# A helical minibinder against a Glomeromycetes SET domain-containing protein

Target sequence: MGKKITKSASVPQNWPSNITYLTSNEFFPPSIKPPNPFAFPLSKSKHPNNPFTSSHLLPISTSPPMPNPNVRIKKLPDDHPVYPGYGLFANKDLKKCNLVVCYTGKVTKREIGGEEGSDYVLGFGDEFCIDGYRQGSEGRFINDYRGILQKPNCIFHEFIDIQTGEIKMGVWVCSGTEKIKKGQEIMVSYGKSFWNSRGLLRS

Starting binder, 83 residues: MNVDVVLESLEYFLIQLENTEGLPEEKRKKGIEATEIIIKAIEEKGEEITKEEIREHLKEIKEKYPGPIADALIFVVERAMEE

A model of the two together, with the target as the first chain:
């Protein structure tokens, strides 16, 4: 055991030492954090793989444990399109419409965006984005489905954490996916414009 | 306002409360109570219920059941009423 000790004894297995594990979003500057869900800019929209059939049905949940024992970060095999890299895998059967993990990161206004060169920027409501480049959660290891699956088995969708009242970004098993079996990779649809033009964008 | 959309949203909210893991039972019970108050008010009045009448019930809910669950309930109902 080296002298290096992570900031938290409770980080996921295979978590990189140079990335901060965040159990909650860090708003930058802190003053942009909405005080309640009513102040969170989120327009109504539909998404084809959304586990919810109507844009007015904003999901509620408790947050999953962080780290979540139901997922595992694993090094990818050499025939994987993302090799050499890591992916996120189910560590138990995950049922359709279930909340898998939160996607955490540094939250900024969309016009500011994430850190230059980041490939980990996710839209968050109408006016924010979450950058998982140097800080985040298990969600940052989720890869695009193309070349591996016929369709994504998970989707990003905002939800209200009913214990804190905070709007968070969740990773949800798609309604069209009966389950994700233990050992299967958790996969979403990435696209150059997907996060900016997905059904949650305003006008 | 589409009353059926509001009722659908409330029924979904209730199902989520009943099935959400890790929620303390006393908070779950109070959240269910609050949600059922709104459902019953709408069911008794039917399609004649107005947004203003629903908002009066939401005010009572916020006062009687303060906390994140009631805030979430109010948010969900307000979004549903604007469909």
């Amino acid at each position: 055991m080296g002298k290096k000790i992570t900031k938290s004894a409770s980080v996921p297995q295979n978590w990189p030492s140079n990335i901060t594990y965040l159990t909650s979003n860090e708003f930058f500057p802190p003053s942009i954090k909405p005080p309640n869900p009513f102040a969170f800019p989120l327009s109504k929209s539909k998404h084809p793989n959304n586990p919810f059939t109507s844009s007015h049905l904003l999901p509620i949940s408790t947050s999953p444990p962080m780290p979540n024992p139901n997922v595992r970060i694993k090094k990818l095999p050499d025939d994987h399109p993302v090799y050499p890299g890591y992916g996120l895998f189910a560590n138990k059967d995950l049922k359709k419409c279930n909340l898998v993990v939160c996607y955490t990161g540094k939250v900024t206004k969309r016009e500011i965006g994430g850190e230059e060169g980041s490939d980990y920027v996710l839209g968050f409501g109408d006016e924010f984005c979450i950058d998982g480049y140097r800080q985040g959660s298990e969600g940052r290891f989720i890869n695009d489905y193309r070349g591996i699956l016929q369709k994504p088995n998970c989707i990003f969708h905002e939800f209200i954490d009913i214990q804190t009242g905070e709007i968070k970004m969740g990773v949800w098993v798609c309604s069209g996916t009966e389950k994700i079996k233990k050992g299967q990779e958790i996969m979403v649809s990435y696209g150059k414009s997907f996060w900016n033009s997905r059904g949650l964008l305003r006008s | 306002m589409n009353v059926d959309v509001v009722l659908e949203s409330l029924e979904y909210f209730l199902i989520q409360l009943e099935n959400t893991e890790g929620l303390p039972e006393e908070k779950r019970k109070k959240g269910i109570e609050a949600t059922e108050i709104i459902i019953k008010a709408i069911e008794e009045k039917g399609e004649e219920i107005t947004k203003e009448e629903i908002r009066e019930h939401l005010k009572e809910i916020k006062e009687k059941y303060p906390g994140p669950i009631a805030d979430a309930l109010i948010f969900v109902v307000e979004r549903a009423m604007e469909e």

The site on this SET domain-containing protein consisted mostly of loops. The binder's first helix and the following loop ran along target F52 to T62. Its fourth helix faced target P37, F38 and L58, along with the segment from I160 to T164.

All structures and outcomes here were computed, not measured in experiments. Swaps always refer to the binder, and each variant was built on, and compared with, the best design so far.

## 1. P68H/I74L/F75L

I'd call P68H/I74L/F75L a winner for predicted binding. Proline 68 had touched target Q163 and T164, and the larger histidine also reached I162 and G165. Position 74 stayed against target F38, while L75 kept P37, F38 and L58 but gave up I160. The histidine's wider reach may explain the gain, though no swap was isolated. All three were carried forward.

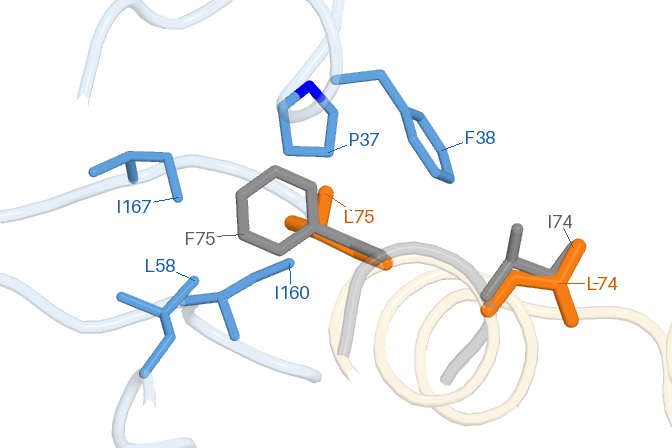
F75L and I74L near target P37, F38, L58 and I160, with old side chains gray, new ones orange and target residues blue. Dashes in these pictures mark polar contacts in a single prediction; the description keeps to bonds found in a majority of the models.

## 2. L17F/T20Q

The binder bearing L17F/T20Q was predicted to engage the target far less tightly, and could not be placed reliably. L17 had rested on target I60, and T20 on S61 and T62. Both replacements were larger and may have crowded this loop.

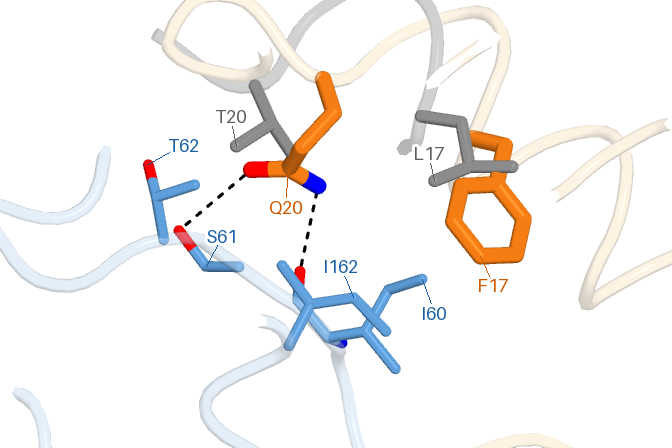
T20Q and L17F beside target I60, S61 and T62.

## 3. I69W/D71F

Grafting on I69W/D71F greatly loosened the modelled grip and left the binding geometry uncertain. I69 had met target I162, while D71 only grazed F38. There may have been too little room for two added aromatic side chains.

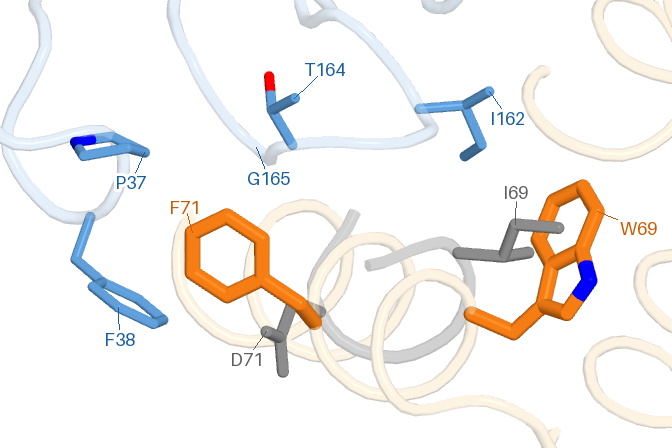
D71F and I69W near target P37, F38 and I162.

## 4. E8D/Y12I

E8D/Y12I was a heavy loser for predicted binding. The shorter D8 lost a faint contact with target S54. Tyrosine 12 had covered target F52 and L57, but isoleucine reached only L57, suggesting that the ring mattered. Binder Q16 and R79 also lost hydrogen bonds to the backbone of target I60 and L42, respectively.

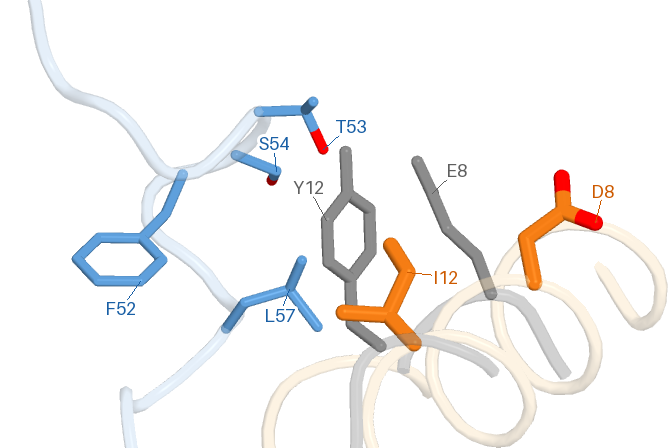
Y12I and E8D beside target F52, S54 and L57.

## 5. Y12E/A72D/L75F

With Y12E/A72D/L75F, the binder was expected to hold much more weakly, and no dependable arrangement emerged. Y12 had faced target F52 and L57, and A72 had faced I160. Burying carboxylates against such nonpolar groups costs them their hydration, a likelier cause than restoring the original F75.

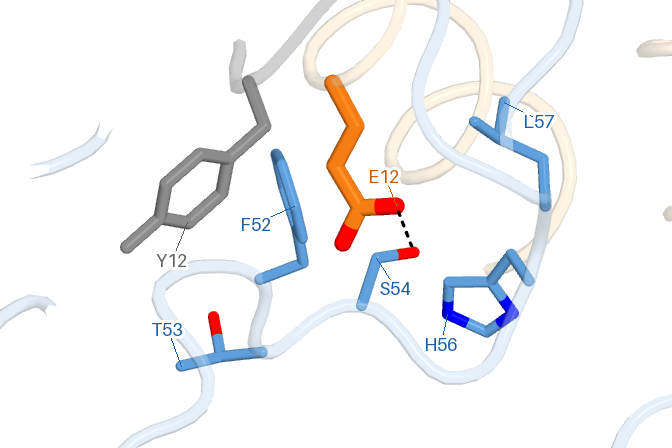
Y12E near target F52 and L57.

## 6. Y12F/I38M

Adding Y12F/I38M improved the predicted grip. Phenylalanine kept tyrosine's contacts with target F52 and L57, and shedding the hydroxyl may have suited these nonpolar neighbours. Binder position 38, in the second helix, had no lasting target contact before or after, though an indirect effect remained possible. Both swaps were kept.

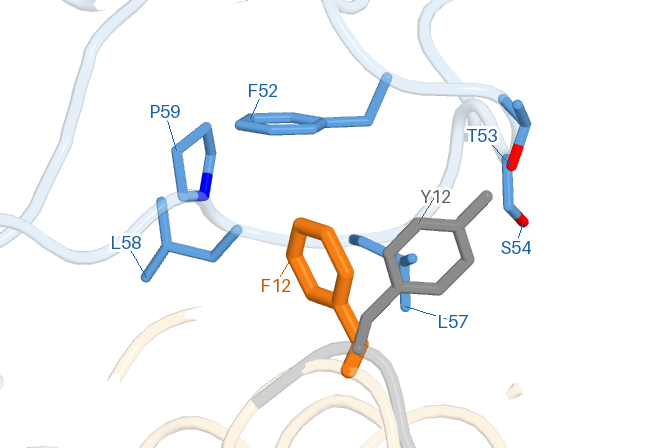
Y12F beside target F52 and L57.

## 7. E8K/G22A/L75R

I'd call E8K/G22A/L75R a clear loser, with far weaker predicted binding and no trustworthy placement. E8 and the loop residue G22 had only brushed the target, but L75 had nestled among target F38, L58 and I160. A charged arginine in that hydrophobic patch was the likeliest problem.

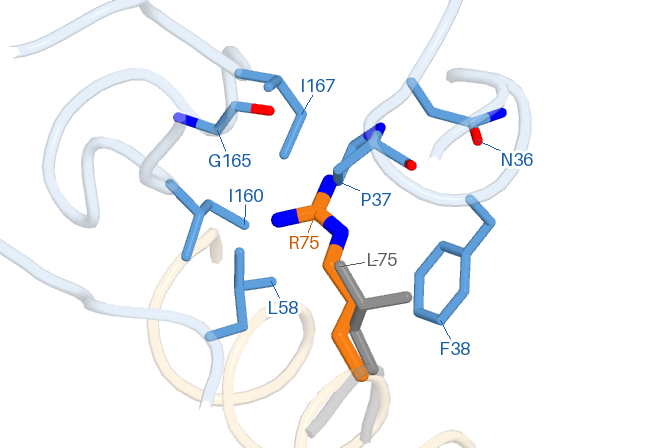
L75R, laid onto the earlier design's pose, near target F38, L58 and I160.

## 8. L23R/H68A/E83R

The binder bearing L23R/H68A/E83R engaged far less tightly in the prediction, with its position unresolved. L23 had touched target T62 and I162, H68 had covered Q163 to G165, and E83 had met H56. The swaps put charge at a nonpolar contact, removed the histidine ring and reversed the last side chain's charge. Any of these could have contributed.

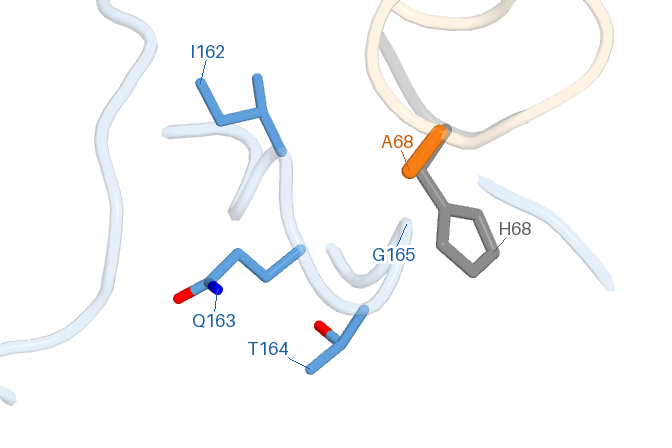
H68A, laid onto the earlier design's pose, beside target Q163, T164 and G165.

## 9. F12L/E82A/E83S

Introducing F12L/E82A/E83S sharply loosened the computed grip. Leucine lost target F52 and only skimmed S54 and L57, again pointing to a need for the ring. A82 let go of target K44, and S83 scarcely reached H56. Binder V76 gained target L57, but Q16 lost its hydrogen bond to I60, and T20 slipped from T62.

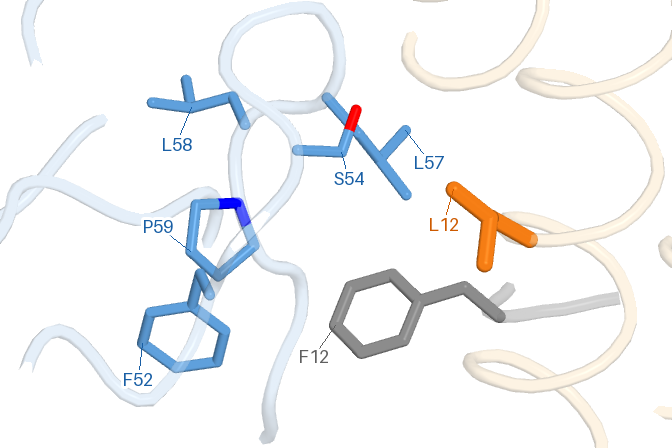
F12L near target F52, S54 and L57.

## 10. V5I/E47S

I'd call V5I/E47S about neutral for predicted binding. The longer isoleucine firmed up a marginal contact with target H56, without evident benefit. Binder position 47, in a loop, stayed clear of the target. Neither swap was retained.

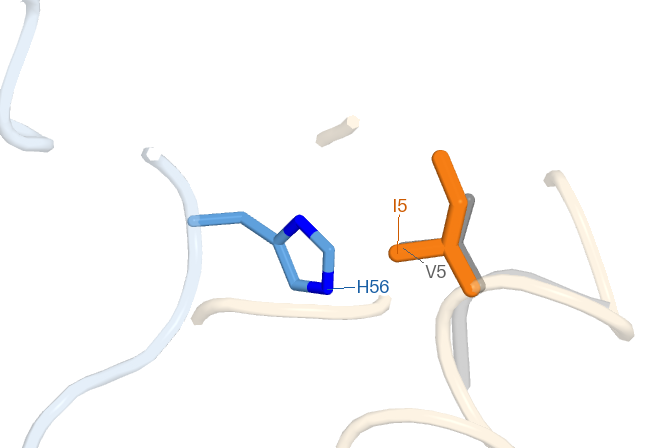
V5I beside target H56.

## 11. F12Y/L17V/I69F

The binder bearing F12Y/L17V/I69F was predicted to engage far less tightly. Y12 touched target L57 but not F52, the shorter V17 nearly lost I60, and F69 stayed on I162. Binder R79 also lost its hydrogen bond to target L42. Tyrosine had reached F52 in earlier designs, so the other swaps may have shifted the fit.

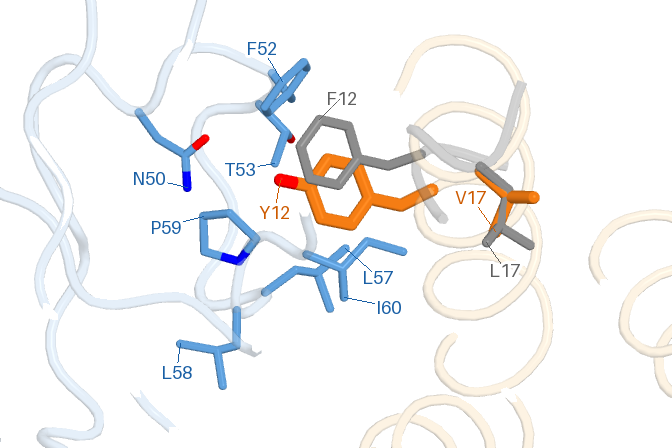
F12Y and L17V near target F52, L57 and I60.

## 12. E8R/F12E/L75K

Grafting on E8R/F12E/L75K greatly weakened the expected grip, and the model found no convincing complex. E8 had been peripheral, but F12 had covered target F52 and L57, and L75 had met F38, L58 and I160. Charge probably suited neither hydrophobic patch.

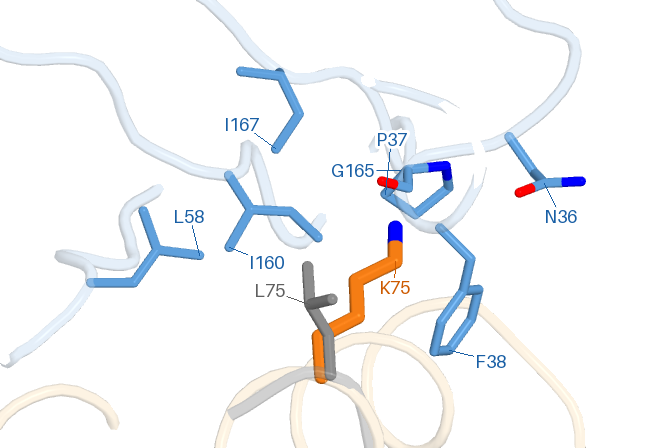
L75K, laid onto the earlier design's pose, near target F38, L58 and I160.

## 13. E8P/H68Q

E8P/H68Q was a loser by a wide predicted margin, with no reliable docking. Proline may have disrupted the first helix, since it lacks the backbone NH needed for helical hydrogen bonding. Glutamine may also have fitted target Q163 to G165 less well than the flat histidine ring.

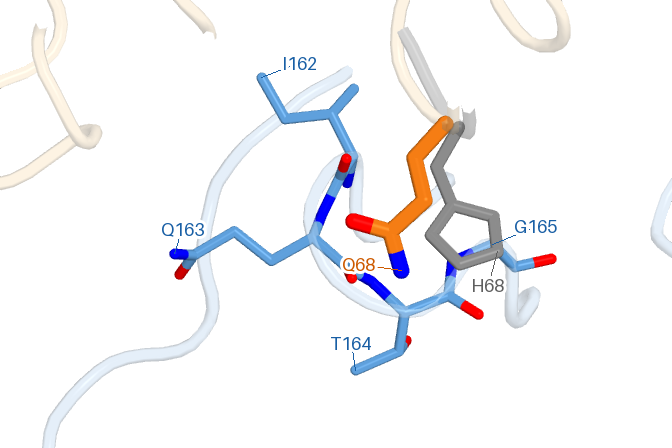
H68Q, laid onto the earlier design's pose, beside target Q163, T164 and G165.

## 14. E18K/L74I/V76T

The binder bearing E18K/L74I/V76T was predicted to engage more tightly than the best design so far. Position 18 made no lasting target contact either way, the restored I74 stayed on target F38, and T76 lost valine's faint touch on L58. These contacts did not explain the gain. All three swaps were carried forward, and in this model H68 also hydrogen-bonded to the backbone of target T164.

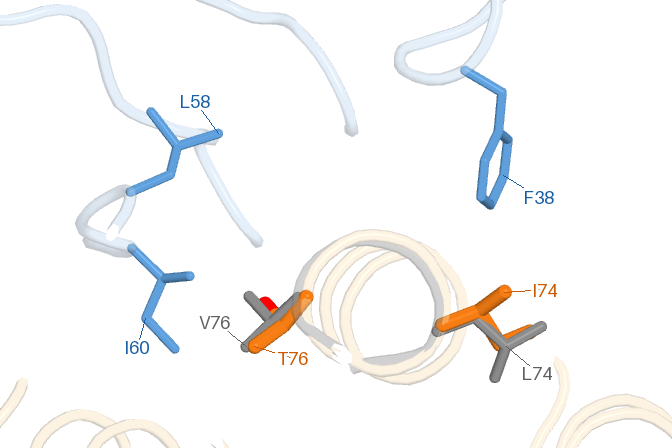
L74I and V76T near target F38 and L58.

## 15. H68Y/I69V

Adding H68Y/I69V greatly loosened the predicted grip and left the binder's placement in doubt. H68 had lain along target I162 to G165, and the longer tyrosine may have been unable to reproduce its hydrogen bond. Valine also shortened the side chain that had met target I162.

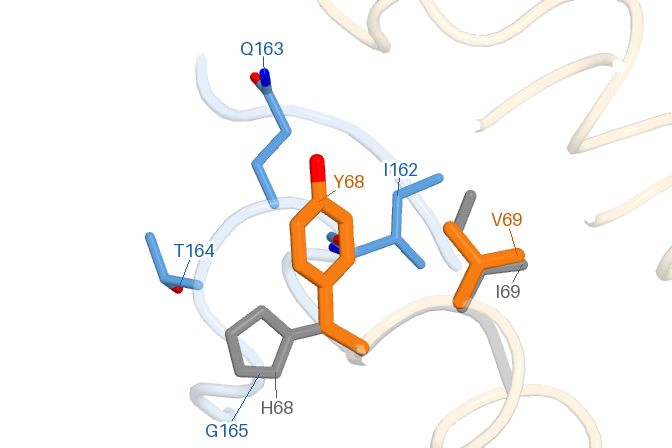
H68Y and I69V, laid onto the earlier design's pose, beside target I162 to G165.

## 16. F12V/A72F/L75I

I'd call F12V/A72F/L75I a heavy loser for predicted binding, with no credible bound arrangement. Valine removed the ring that had covered target F52, T53 and L57. Phenylalanine added bulk where A72 had sat against target I160, and isoleucine moved the branch point of the side chain facing P37, F38 and I160. All were nonpolar, so shape was the probable difficulty.

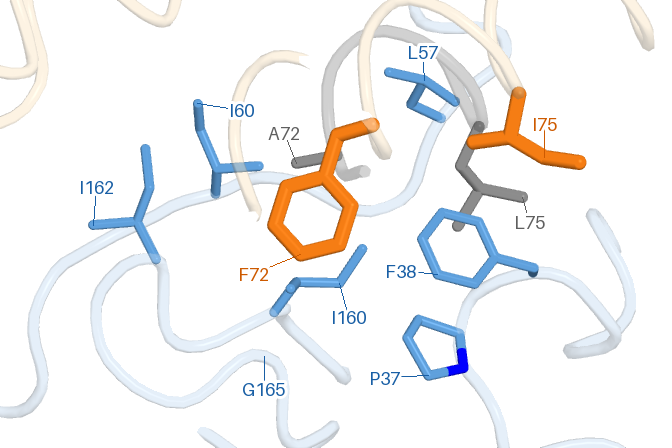
A72F and L75I near target P37, F38 and I160.

## What this target wants from a binder

The best design was variant 14, which differed from the start by Y12F/E18K/I38M/P68H/F75L/V76T. It was predicted to bind far better than the start, with a confidently modelled interface.

Final sequence: MNVDVVLESLEFFLIQLKNTEGLPEEKRKKGIEATEIMIKAIEEKGEEITKEEIREHLKEIKEKYPGHIADALILTVERAMEE

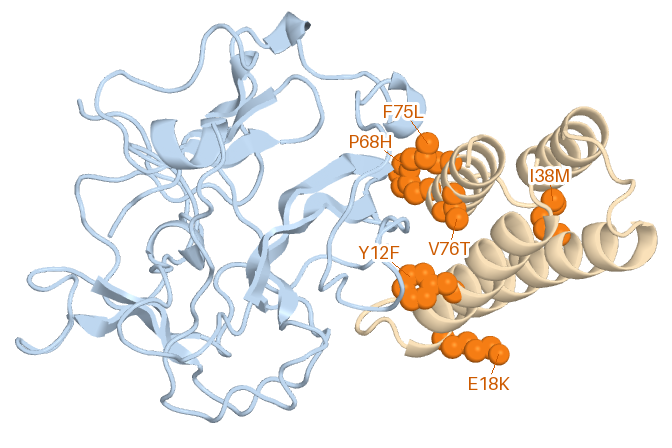
The whole final complex, with the target pale blue, the binder pale orange and side chains that differ from the start as orange spheres.

Because swaps came in groups, preferences at single positions remain inferences. In the first helix, the predictions favored an aromatic ring at position 12, preferably phenylalanine, against target F52 and L57. Binder F13 and L17 supplied nonpolar cover for target I60, and Q16 hydrogen-bonded to its backbone. In the following loop, T20, the E21 backbone and L23 held target T62.

In the fourth helix, the predictions favored histidine at 68 along target I162 to G165, isoleucine at 69 against I162, and a small alanine at 72 against I160. Aliphatic side chains at 74 and 75 suited the patch around target F38, while binder R79 hydrogen-bonded to the backbone of target L42.

The predictions argued against charge at binder positions 12, 23, 72 and 75, loss of the ring at 12, extra bulk at 17, 20, 69 and 72, and proline within the first helix.